# Shaping a minibinder for Hydra nicolin-1

A histidine in a surface loop of nicolin-1 (isoform X3, from Hydra vulgaris) meets side chains from two helices of a 71-residue minibinder. All structures and outcomes here are computational predictions, not measurements.

Target: MEEIEYTEYPIKLIGLNDEAIPGCGVIDISFKNVSGTKVAKLSFQNNYTSFITIKGKSVTGNFKTLLKNFRLMKFCHYADDSQNFFSIKSEDLCCNEPLIGLKFILRQPSSQWKCFNIKDIKIYRSTSKINKELEIIEKKINPCNKV

Starting binder: GFAAIAGMNRSGLLRALQRINESFLDSLDDDEDNEEKEIPFHRFYKRADKAAFAADGRRVRRLAEDYYRSQ

Folding the sequences together gives this model.
């Protein structure tokens, strides 16, 4: 697997009416490859987020839900599972189309945790077998291409 | 009903709120429940959570009744 290069925008906290404790956090990610990339795996470390929704941005700019309300903490009132590591493979994502970005929607119902986010997001693509085969064939035909 | 909630201590109230949250998550519709916005249920939950930490079960019950009446 190969790591995808991306720009991560700072988390946007959507405030709540009472006591300015946010109920929703949004992290936007823009892939550097604007032609689109298929996501094979993503990983991150939780930081007090209760559950997460992940949307993929298609090459046309439309968002599609890849993972809905995935639970990151067993109990939102207790810190026991607040900082676990997660790895989510394409088998568990509802999308096989090329993407140009991701949107993470983070939710924390508990009022105890004023700050919540996720850390160390890593995104991977599969190494294309066809691209590997084409590189091997190209080396055999034109071993000293330039020259 | 929510009558039993009024008599619970802090631990009981927090556990009851967790079950309500789990039921809410199981009841969410597909795409519209994942939008980047405040969810009205979470507004209720945060108020009830504060009341639960104050061990105010009557307020937790009242907040729940008001939320579900408004649905």
């Amino acid at each position: 697997m190969e790591e995808i290069e991306y720009t991560e925008y700072p988390i946007k906290l959507i405030g709540l009416n009472d006591e300015a404790i946010p109920g929703c956090g949004v992290i936007d990610i823009s892939f550097k490859n604007v032609s689109g990339t298929k996501v094979a795996k993503l990983s991150f470390q939780n930081n007090y987020t209760s559950f997460i929704t992940i949307k993929g941005k298609s090459v046309t700019g439309n968002f599609k839900t890849l993972l809905k309300n995935f639970r990151l903490m067993k109990f939102c009132h207790y810190a026991d599972d607040s900082q676990n590591f997660f790895s989510i493979k394409s088998e568990d994502l509802c999308c096989n189309e090329p993407l140009i970005g991701l949107k993470f929607i983070l939710r924390q119902p508990s009022s105890q945790w004023k700050c919540f986010n996720i850390k160390d997001i890593k995104i991977y693509r599969s190494t294309s077998k066809i691209n590997k085969e084409l590189e091997i064939i190209e080396k055999k035909i034109n071993p000293c291409n330039k020259v | 009903g929510f009558a039993a909630i009024a008599g619970m201590n802090r631990s009981g109230l927090l556990r009851a709120l967790q079950r309500i949250n789990e039921s809410f998550l199981d009841s969410l519709d597909d795409d519209e429940d994942n939008e980047e916005k405040e969810i009205p249920f979470h507004r209720f939950y945060k108020r009830a959570d504060k009341a639960a930490f104050a061990a105010d079960g009557r307020r937790v019950r009242r907040l729940a009744e008001d939320y579900y009446r408004s649905q």

That histidine, target His77, initially contacts Leu14 on the binder's helix 2 and Tyr45, Asp49 and Phe53 on helix 3. Each trial mutates the template, the best design so far.

## Trial 1: D30E+H42Y

Binder Asp30, in the loop between these helices, forms a salt bridge with target Lys68; His42, on helix 3, has no steady partner. The variant outperforms the start in silico and becomes the template. Glu30 keeps the bridge and adds hydrogen bonds from its backbone, while Tyr42 lies against target Gly23, Cys24, Arg107 and Pro109. The larger ring may fill unused space, though either mutation could be responsible.

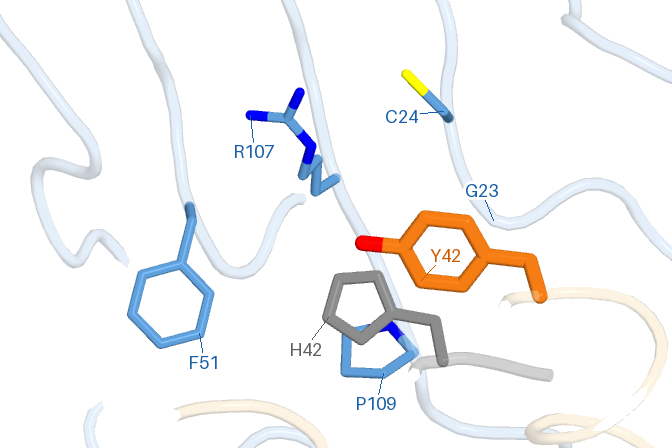
H42Y beside target Gly23, Cys24, Arg107 and Pro109, with the old side chain gray, the new one orange and target residues blue. The close-ups each come from a single predicted structure, whose polar contacts are dashed; the text counts only contacts that most of the models share.

## Trial 2: L25S+R43N

Binder Leu25, on helix 2, rests against target Phe51, Asn69 and Arg107; Arg43, on helix 3, grazes target Glu19. The calculation strongly disfavors the pair. Asn43 reaches target Leu16, but Ser25 loses Asn69 and the Lys68 bridge disappears. Small, polar serine probably covers Phe51 poorly.

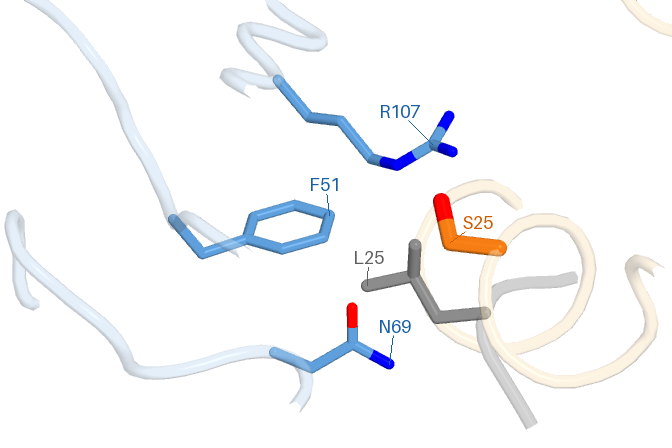
L25S near target Phe51, Asn69 and Arg107.

## Trial 3: L25Y+E30F

Binder Leu25 again starts beside target Phe51, and Glu30 pairs with target Lys68. This variant is expected to be a weaker binder. Both rings find contacts, but the salt bridge goes, the pose shifts, and helix 3 leaves target Ile14. Their bulk may be hard to accommodate.

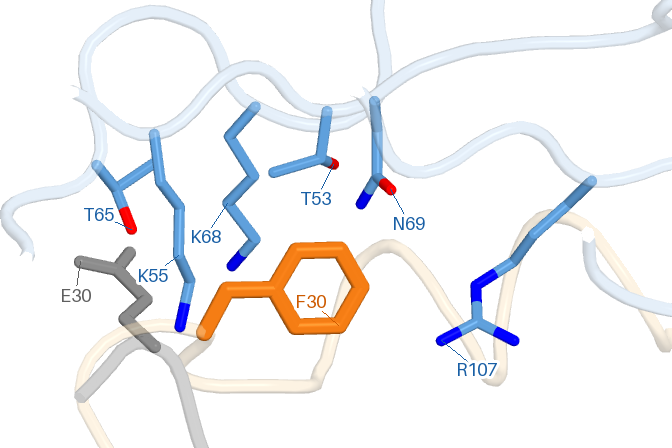
E30F near target Thr53, Lys55, Lys68 and Asn69.

## Trial 4: E38W+K46W

On binder helix 3, Glu38 pairs with target Arg107, and Lys46 hydrogen-bonds to the backbone of target Gln108 and Ser110. The mutations are predicted to destabilize the complex. Trp38 meets target Ile14 and Cys24, and Trp46 meets Glu19, Ile21 and Ser111, but these contacts apparently cannot repay the lost polar bonds.

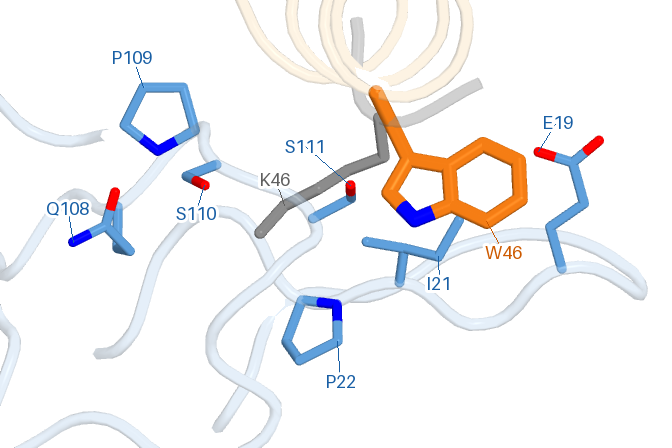
K46W near target Glu19, Ile21, Gln108, Ser110 and Ser111.

## Trial 5: Q18E+E30R

Binder Gln18, on helix 2, only brushes target Arg71, while Glu30 holds its bridge to target Lys68. The calculation favors this pair, which becomes the template. Glu18 settles against target Phe75, and both Arg30 and neighboring binder Asp31 hydrogen-bond to target Thr65. The bridge from position 30 thus seems dispensable, perhaps because the loop finds another grip.

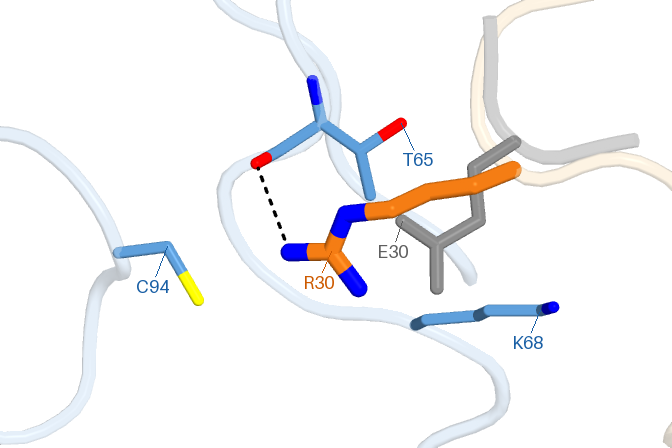
E30R near target Thr65 and Lys68.

## Trial 6: E22Q+E38K

Binder Glu22, on helix 2, and Glu38 form salt bridges with target Arg71 and Arg107, respectively. The variant underperforms severely in silico, and no reliable bound arrangement emerges. Neutralizing one acid and reversing the other's charge plausibly removes attraction and adds repulsion.

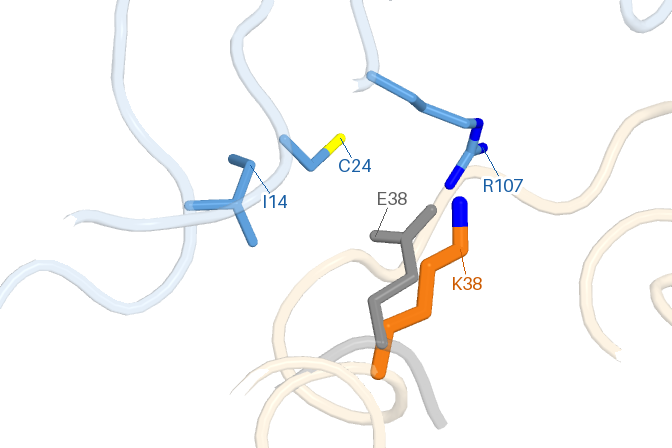
E38K, overlaid on the earlier pose, near target Ile14, Cys24 and Arg107.

## Trial 7: D26W+F53W

Binder Asp26, on helix 2, skims target Lys68 and Asn69; Phe53 leans on target His77 and Gln112. These mutations are expected to reduce affinity sharply. The binder cannot be placed with confidence, so crowding by tryptophan is only a guess.

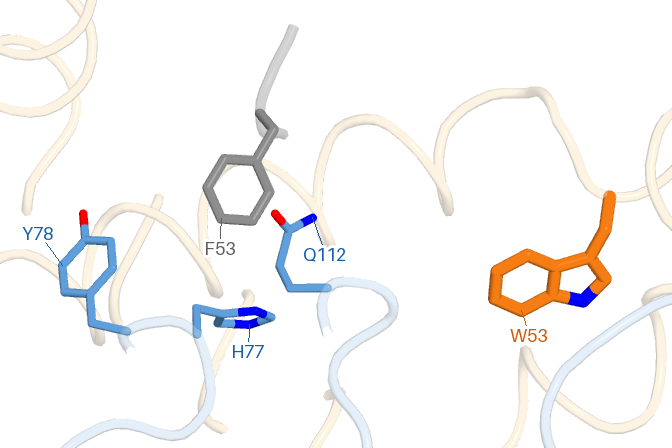
F53W, overlaid on the earlier pose, near target His77, Tyr78 and Gln112.

## Trial 8: E18Q+R19A

Binder Glu18 touches target Phe75, while adjacent Arg19 has no lasting target contact. A much weaker binder is predicted. Gln18 keeps Phe75 and adds a hydrogen bond to the target Cys76 backbone; Ala19 remains unengaged. Helix 3 loses some contacts, but the local changes do not explain so large a decline.

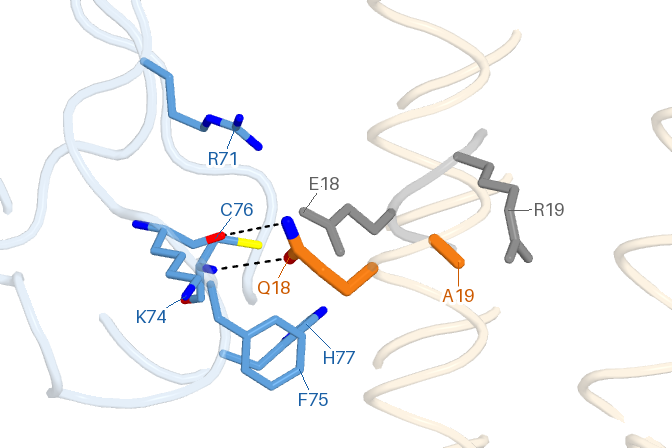
E18Q+R19A near target Arg71, Phe75 and Cys76.

## Trial 9: E18Q+D49E

Binder Glu18 lies on target Phe75, and Asp49 touches target His77 and hydrogen-bonds to Ser111. The pair is predicted to stabilize the complex and is carried forward. Gln18 bonds to the backbone of target Lys74 and Cys76, using an amide that can donate hydrogen bonds where a carboxylate cannot. Glu49 bonds to target His77, Ser110 and Ser111, probably aided by its extra methylene. Since E18Q also appears in trial 8, its partner mutation evidently matters.

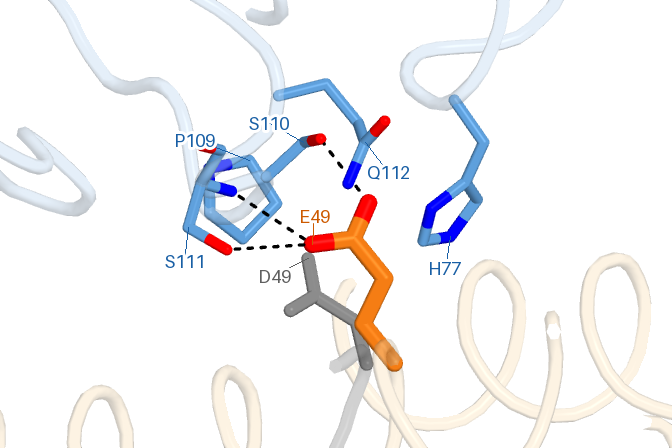
D49E near target His77, Ser110, Ser111 and Gln112.

## Trial 10: A3E+D66E

Binder Ala3 and Asp66, on helices 1 and 4, have no steady target contacts. Predicted affinity is essentially unchanged, and the template stays. Neither glutamate engages the target, as suits positions outside the interface.

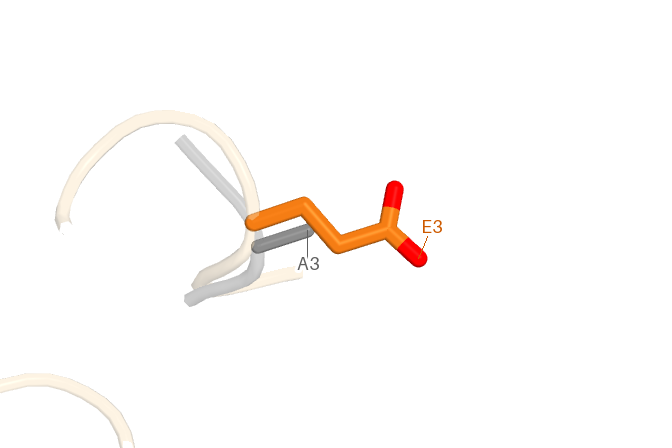
A3E, with no target residue close enough to draw.

## Trial 11: L14F+L17A

On helix 2, binder Leu14 nestles against target Phe75, His77 and Tyr78, and Leu17 adjoins His77. The calculation heavily disfavors the variant. Phe14 loses Phe75, Ala17 hardly reaches His77, and binder Gln18 loses its hydrogen bonds to the target backbone. The leucines probably fit this aromatic patch more closely.

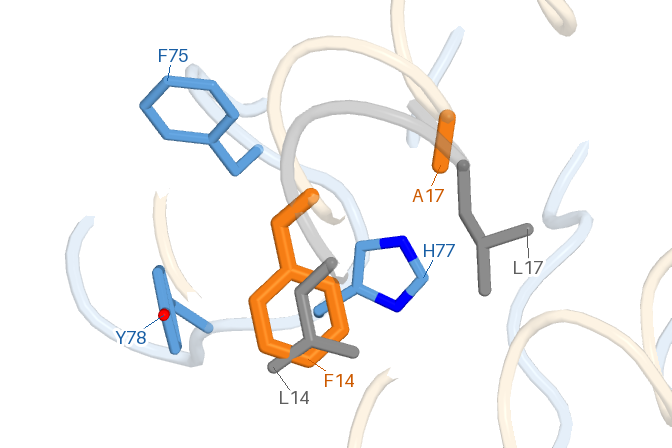
L14F+L17A near target Phe75, His77 and Tyr78.

## Trial 12: Q18R+Y45D

Binder Gln18 bonds to the target backbone at Lys74 and Cys76; Tyr45 hydrogen-bonds to target His77 and covers Pro109. The variant is expected to bind far more weakly, and its placement is uncertain. Aspartate cannot replace a ring's surface, and arginine may be repelled by target Arg71 and Lys74.

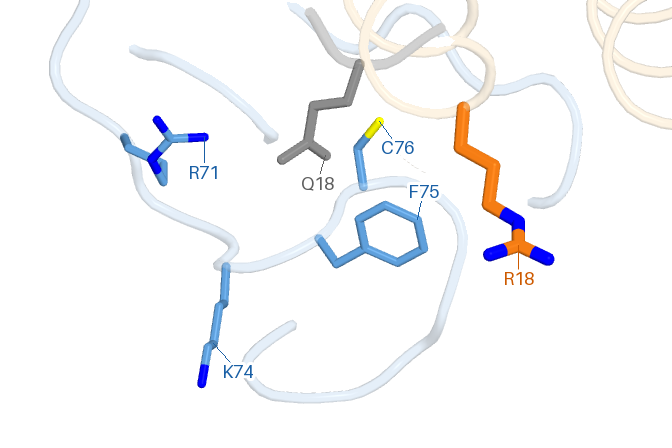
Q18R, overlaid on the earlier pose, near target Arg71, Lys74, Phe75 and Cys76.

## Trial 13: N21V+F53L

Binder Asn21, on helix 2, touches target Pro109, and Phe53 now spans target Tyr78 and Gln112. This pair underperforms in silico. Val21 retains Pro109, but Leu53 keeps only Gln112, suggesting that the lost aromatic contact with Tyr78 is useful.

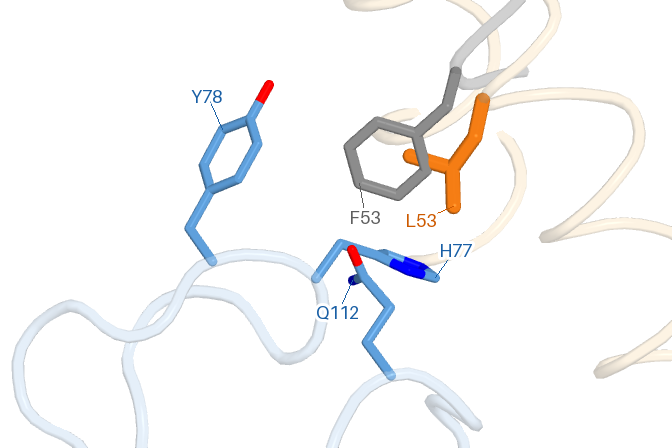
F53L near target His77, Tyr78 and Gln112.

## Trial 14: L14F+E49T

Binder Leu14 sits in the target's aromatic patch, and Glu49 links target His77, Ser110 and Ser111. A large loss of affinity is expected. Both replacements touch only His77. Threonine seems too short to preserve the hydrogen bonds, and phenylalanine again misses Phe75, so both may contribute.

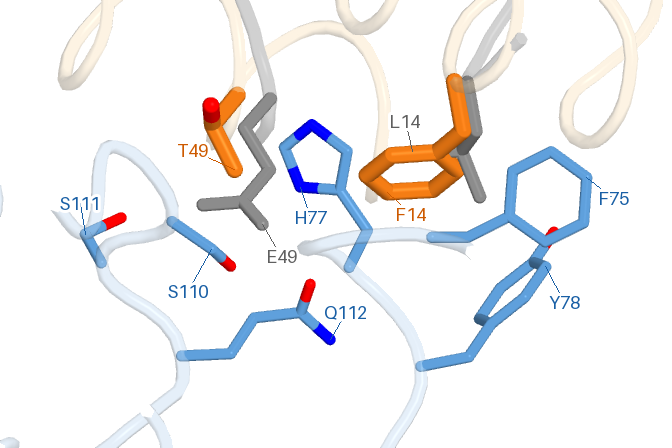
L14F+E49T near target Phe75, His77, Tyr78, Ser110 and Ser111.

## Trial 15: L28Q+D31Q

In the binder loop, Leu28 grazes target Arg107, while Asp31 pairs with target Lys55 and Lys68 and hydrogen-bonds to Thr65. The mutations are predicted to destabilize the complex. Gln28 merely brushes Lys68, and Gln31 Lys55. Losing a negative charge between two lysines is the likely cost.

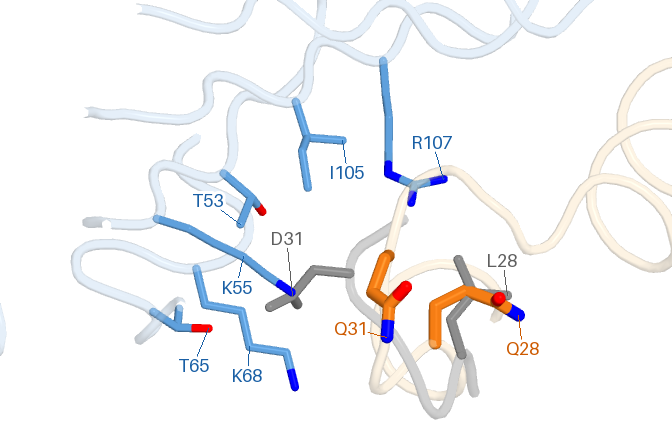
L28Q+D31Q near target Lys55, Thr65, Lys68 and Arg107.

## Trial 16: I39M+F53H

Binder Ile39, on helix 3, lightly touches target Gly15 and Leu16; Phe53 rests on target Tyr78 and Gln112. The calculation disfavors the pair. Met39 makes fuller contact and His53 hydrogen-bonds to Gln112, but the Tyr78 contact and binder Asp31's bridge to target Lys55 vanish. Those losses may outweigh the gains.

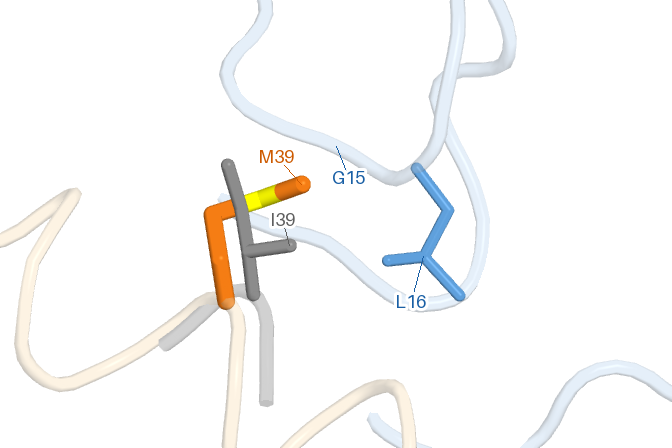
I39M near target Gly15 and Leu16.

## Trial 17: Q18N+E49D

Binder Gln18 reaches the target backbone at Lys74 and Cys76, while Glu49 bonds to target His77, Ser110 and Ser111. Shortening both is expected to reduce affinity. Asn18 loses its hydrogen bonds; Asp49 keeps its own but leaves target Gln112. The pose shifts, drawing binder Leu14 and Arg15 off target Phe75. Side-chain reach apparently helps seat the helices.

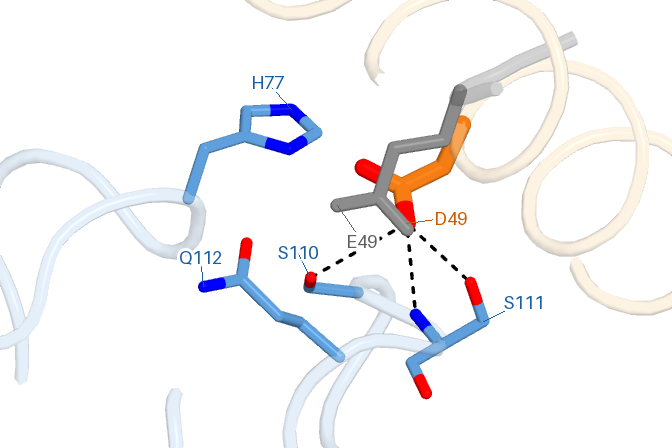
E49D near target His77, Ser110, Ser111 and Gln112.

## What the target wants

The best design comes from trial 9 and far outperforms the start in silico, with a confidently modelled interface. Its net mutations are D30R+H42Y+D49E, position 18 having returned to glutamine.

Final binder: GFAAIAGMNRSGLLRALQRINESFLDSLDRDEDNEEKEIPFYRFYKRAEKAAFAADGRRVRRLAEDYYRSQ

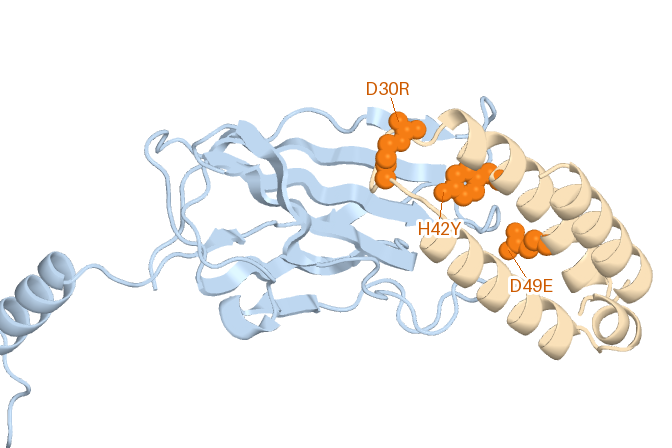
The final complex, with the target pale blue, the binder pale orange and side chains that differ from the start as orange spheres.

Because mutations come in pairs, single-position preferences remain inferences. Around target Phe75, His77, Tyr78 and Pro109, the predictions favor leucines at binder positions 14 and 17, tyrosines at 42 and 45, and phenylalanine at 53. Binder Leu25 suits target Phe51. Polar side chains need reach: binder Gln18 for the target backbone at Lys74 and Cys76, and Glu49 for target His77, Ser110 and Ser111. Acids at binder positions 22, 31 and 38 complement target Arg71, Lys55 with Lys68, and Arg107, respectively.

The predictions argue against removing those acids, shortening positions 18 and 49, replacing the interface leucines with much smaller or aromatic residues, and adding tryptophans at the positions tried.